# Designing an antibody Fv against a Streptomyces acyl carrier protein

The binder covers a helical face and the adjoining loops of an acyl carrier protein from an unclassified Streptomyces. All structures and binding effects here are computed estimates, untested by experiment.

Target: MDPIFSTVVTCLHKVLAREVPIEPETSIISDLGLDSLQMIELLLTVEDALQVELDFENMDMDCLESVDAFCRFVSTKG

Starting binder: VH: EVQLVQSGAEVKKPGESLKISCKGSGYDFESDLLGWVRQMPGKGLEWMGIIFHDRSPKRYSPSFQGQVTISADKSISTAYLQWSSLKASDTAMYYCARLPREDEDKEFWGQGTLVTVSS VL: DIQMTQSPSSLSASVGDRVTITCRASQSLIFFYNWYQQKPGKAPKLLIYAGMLLVSGVPSRFSGSGSGTDFTLTISSLQPEDFATYYCQQGHSKKFTFGQGTKVEVK

Numbering is sequential along each chain. Binder residues are marked heavy or light; unmarked residues are the target's. The starting design is the first running best.

## Heavy F52->T + heavy L99->E

These CDR-H2 and CDR-H3 residues have no assignable contacts, since the starting design cannot be placed reliably. If the pair is introduced, the predicted verdict for binding is impairment. The variant's placement is uncertain too, so contacts offer no explanation.

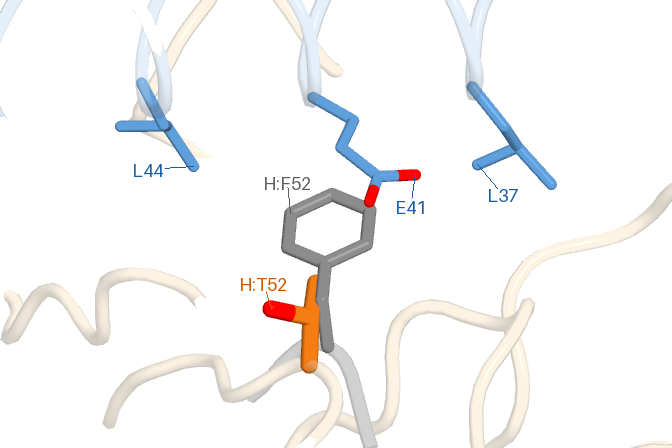
Heavy F52->T with target L37, E41 and L44; close-ups show old side chains gray, new ones orange and target residues blue. These views use one predicted model apiece and draw its polar contacts as dashes; the description keeps to bonds found in a majority of the models.

## Light L29->I + light F32->I

Both residues lie in CDR-L1, their partners unknown. The modeled interaction is essentially unaffected. The pose remains unresolved, so this says little about either position.

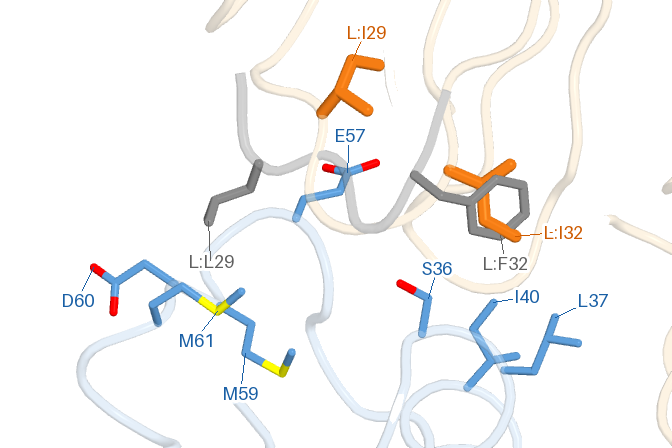
Light L29->I + light F32->I with target S36, I40 and M59.

## Light L29->V + light Y33->L + light K94->T + light F96->W

These edits span CDR-L1 and CDR-L3, again without known contacts. Together they lower predicted affinity. No dependable pose emerges to show why.

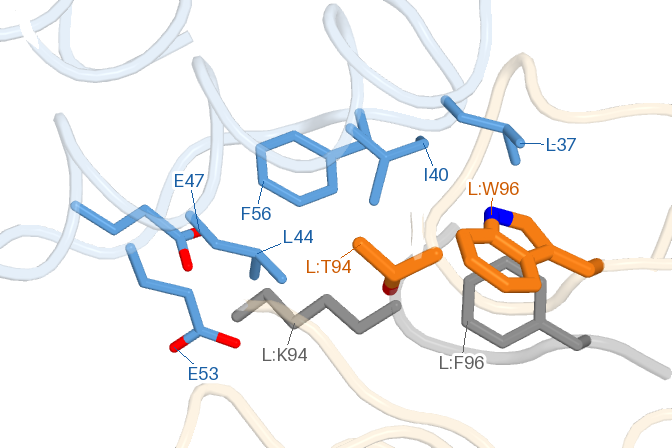
Light K94->T + light F96->W with target L44, E47 and F56.

## Heavy L33->I + heavy F52->L + heavy P57->I

The old residues, in CDR-H1 and CDR-H2, have no established partners. The computed hold on the target becomes tighter, and this variant is the new running best.

A credible pose appears: heavy I33 rests on L37 and E41, heavy L52 grazes E41 and T45, and heavy I57 meets D48. Aliphatic side chains may fit this helix well, including the carbon stems of its acids, though no edit is isolated.

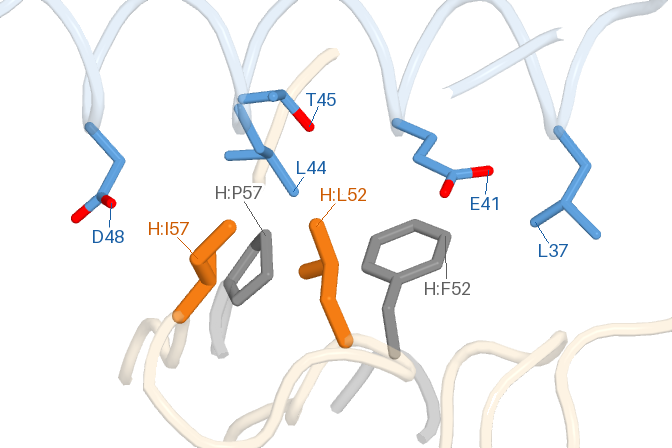
Heavy P57->I + heavy F52->L with target E41, T45 and D48.

## Heavy D54->R + heavy R55->D + light K94->R

The two CDR-H2 residues make no lasting contact, while light K94 lies against L44 and forms salt bridges with E47 and E53. Once these edits are introduced, the design becomes a tighter binder in the model, and all three carry forward.

Heavy R54 pairs with E41, hydrogen-bonds to T45 and leans on K14, which pairs with heavy D55. Light R94 keeps both salt bridges and adds a hydrogen bond to the L54 backbone. Better charge matching and arginine's extra hydrogen-bond donors probably share the credit.

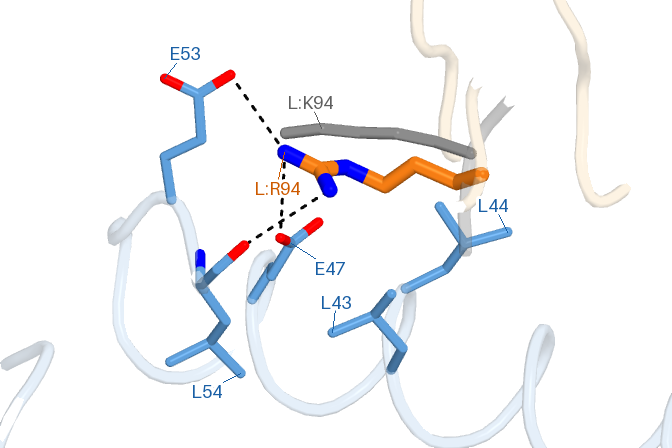
Light K94->R with target E47, E53 and L54.

## Light F31->Y + light R94->K

Light F31 touches M59 and L64; light R94 engages L43, L44, E47, E53 and L54. This variant seems, by prediction, to bind less strongly than the running best.

The tyrosine shifts to D35, S36 and M39. The lysine keeps the E47 bridge but loses E53 and L54, and light F32 leaves I40. Either edit could be responsible.

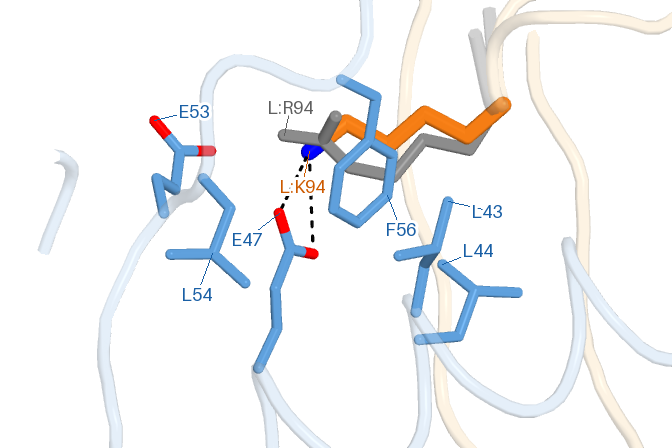
Light R94->K with target E47, E53 and L54.

## Heavy R54->S + light I30->F

Heavy R54 contacts K14, E41 and T45, and light I30 sits against D60 and M61. With both edits, the computed verdict is impaired binding.

Serine makes no stable contact, and phenylalanine retains only M61. Losing the E41 salt bridge is a plausible cause.

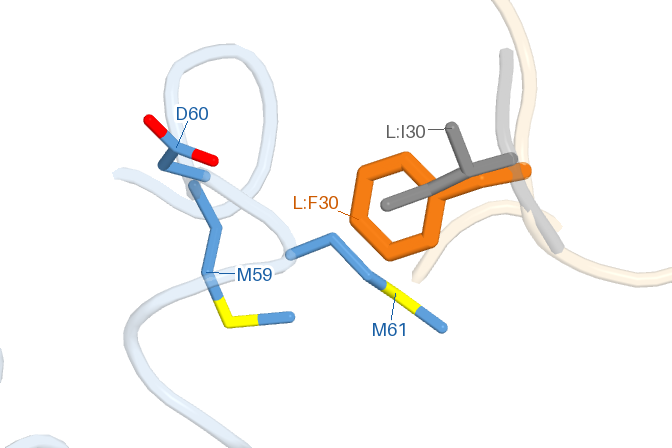
Light I30->F with target M59, D60 and M61.

## Heavy L99->W + light F31->W + light R94->K

Heavy L99 touches L37, light F31 touches M59 and L64, and light R94 bridges E47 and E53. The predicted interaction is about the same, and the running best stays.

Heavy W99 keeps L37. Light W31 covers M39 and M59, and its backbone hydrogen-bonds to S36. Lysine again gives up E53 and L54, but the tryptophans and a new salt bridge from light K95 to E57 may compensate.

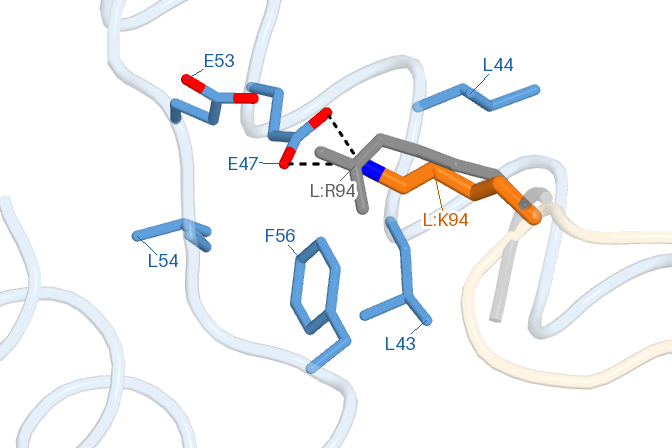
Light R94->K with target L44, E47 and F56.

## Heavy E104->P + light S93->P

Heavy E104 has no steady partner, and light S93 hydrogen-bonds to E57. These prolines raise predicted affinity, and both are kept.

Light P93 nestles against I40, L43 and F56, while light L29 gains M59 and M61. A nonpolar ring likely suits this hydrophobic patch better than a hydroxyl does. Heavy P104 stays off the target but might help by stiffening CDR-H3 or removing a negative charge.

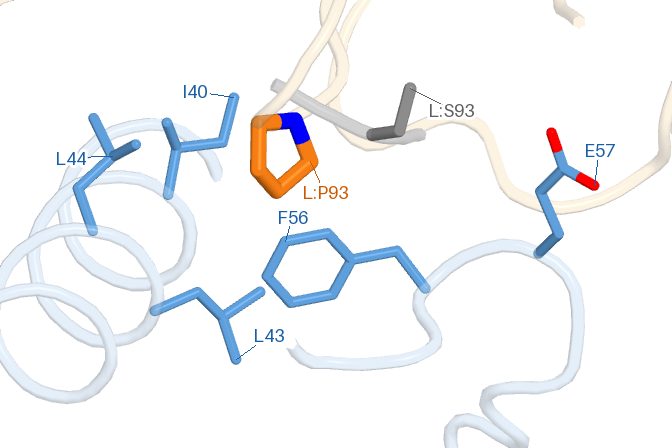
Light S93->P with target I40, L43 and F56.

## Heavy H53->V + light M52->D + light G91->S + light H92->L

Heavy H53 and light M52 make no consistent contact, light G91 skims I40, and light H92 lies on F56. The expected hold is tighter, making this variant the running best.

The edited positions keep the same partners, though leucine may suit F56 better than the more polar histidine. Heavy I50 regains L44 and heavy L99 reaches I40, while heavy R101 loses its bridge to E41. The contacts do not single out a cause.

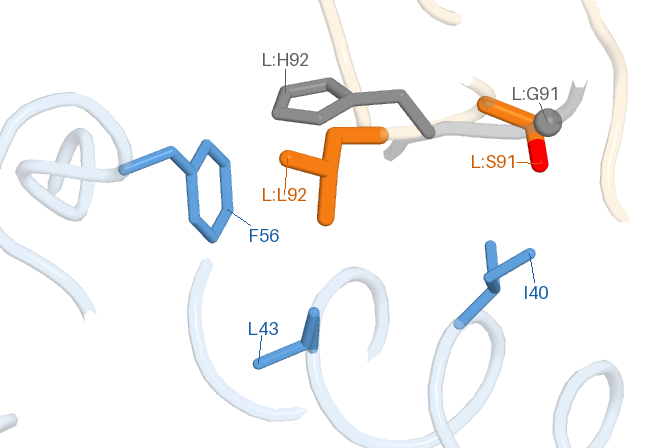
Light H92->L + light G91->S with target I40, L43 and F56.

## Heavy R59->F + light F31->L + light L92->Y

Heavy R59 lies on L44 and pairs with E47. Light F31 spans D35, S36, M39 and M61, and light L92 touches F56. With these edits, the design becomes a far weaker binder by prediction.

It can no longer be placed reliably. Removing a salt bridge and a broad aromatic contact together may explain this, and the tyrosine could also crowd F56.

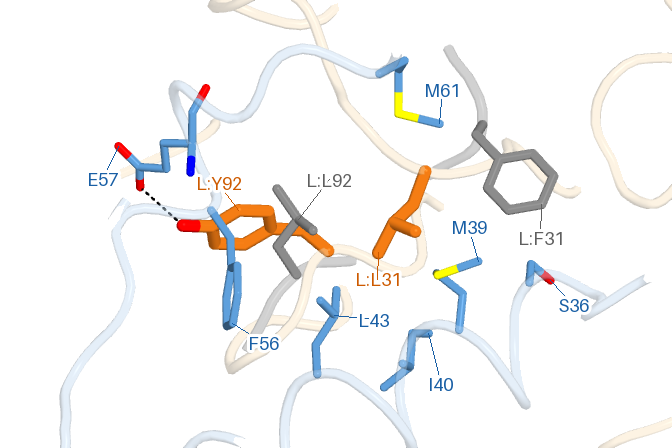
Light F31->L + light L92->Y with target M39, F56 and M61.

## Heavy P100->G + light P93->N + light R94->K

Heavy P100 brushes S36 and L37, light P93 contacts L43, L44 and F56, and light R94 holds E47, E53, F56 and L54. The model suggests this variant binds much less strongly than the running best.

Asparagine retains only F56, lysine drops E53 and L54, and heavy L99 leaves I40. Replacing two prolines may also loosen both CDR3 loops.

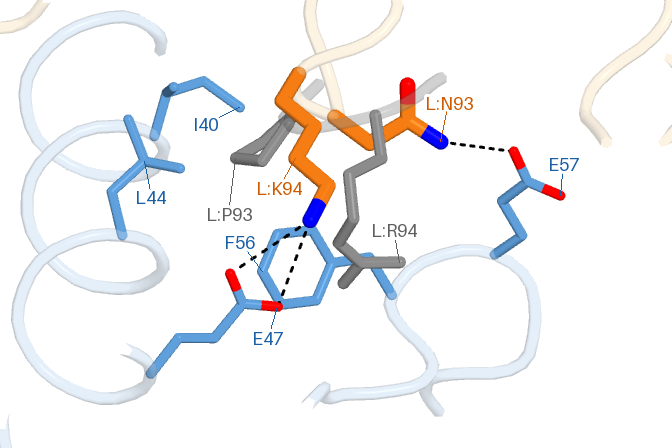
Light R94->K + light P93->N with target L44, E47 and F56, the old binder laid onto the new pose.

## Heavy R101->M + light F32->I + light R94->I

Heavy R101 rests on L37, light F32 covers M39, I40 and L43, and light R94 bridges E47 and E53. If these edits are introduced, the predicted verdict is severe impairment.

The pose shifts. Methionine finds no stable partner, and light I32 only grazes S36. Light I94 touches L43, L44 and F56 but cannot pair with acids. Lost salt bridges and aromatic packing probably both matter in this established pose.

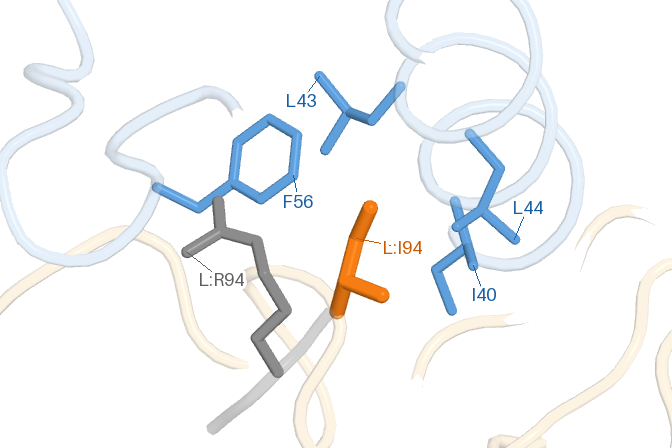
Light R94->I with target L43, L44 and F56, the old binder laid onto the new pose.

## Heavy I33->V + light L29->I + light L92->V + light P93->R

Heavy I33 contacts L37, I40 and E41; light L29 meets M59; light L92 and light P93 share F56. The computed interaction suffers greatly.

No trustworthy pose remains. Arginine is plausibly a poor match for the hydrophobic patch, and the shorter valines may leave gaps.

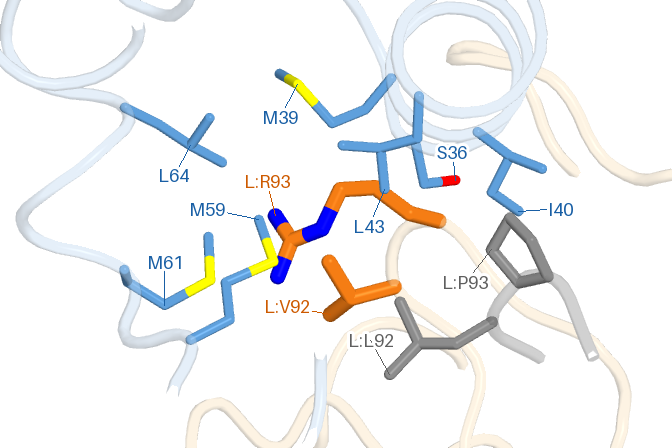
Light P93->R + light L92->V with target M39, I40 and L43, the variant laid onto the earlier design's pose.

## Heavy R54->G + heavy D55->R + heavy P100->L

Heavy R54 pairs with E41, heavy D55 pairs with K14, and heavy P100 lightly touches S36 and L37. These edits sharply lower predicted affinity.

Glycine loses contact. Heavy R55 takes over E41 and hydrogen-bonds to the K14 backbone, but the K14 salt bridge is gone. Heavy L100 only skims L37, and contacts with I40 and L43 disappear elsewhere. Poorer charge pairing and altered loop shape may both contribute.

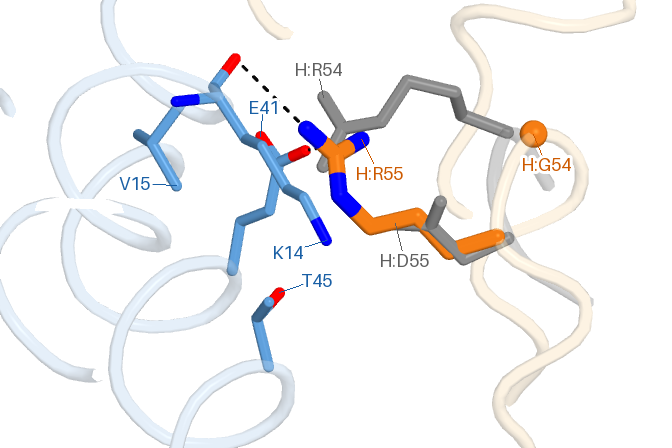
Heavy D55->R + heavy R54->G with target K14, E41 and T45.

## The overall best design

The best design combines heavy L33->I + F52->L + H53->V + D54->R + R55->D + P57->I + E104->P with light M52->D + G91->S + H92->L + S93->P + K94->R. It has a confidently modeled interface and is predicted to bind far better than the start.

Sequence: VH: EVQLVQSGAEVKKPGESLKISCKGSGYDFESDILGWVRQMPGKGLEWMGIILVRDSIKRYSPSFQGQVTISADKSISTAYLQWSSLKASDTAMYYCARLPREDPDKEFWGQGTLVTVSS VL: DIQMTQSPSSLSASVGDRVTITCRASQSLIFFYNWYQQKPGKAPKLLIYAGDLLVSGVPSRFSGSGSGTDFTLTISSLQPEDFATYYCQQSLPRKFTFGQGTKVEVK

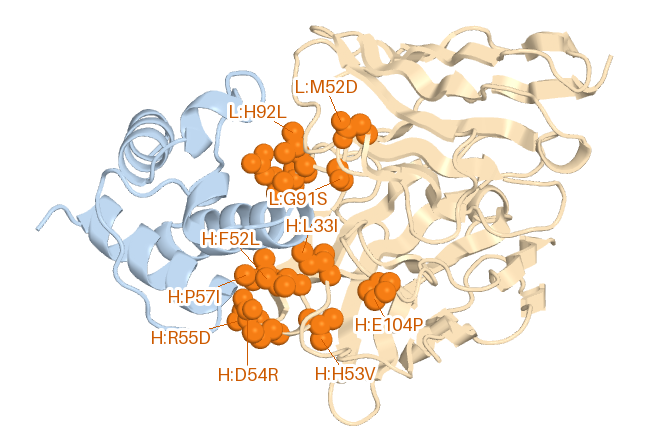
The whole final complex, target pale blue and binder pale orange, with side chains that differ from the start as orange spheres.

## What this target wants

The predictions favor nonpolar coverage of L37, M39, I40, L43, L44 and F56. Aliphatic residues at heavy 33, 50 and 57, aromatic rings at light 31 and 32, and leucine and proline at light 92 and 93 provide most of it.

Around that patch they favor complementary charges: arginine at heavy 54 for E41, at heavy 59 for E47 and at light 94 for E47 and E53, with aspartate at heavy 55 for K14. Lysine at light 94 makes fewer polar contacts, though one variant tolerates it.

They disfavor removing these charges, shrinking the aromatic rings once the pose is established, placing polar side chains at light 93, and replacing heavy P100. Every variant combines edits, so each preference is an inference.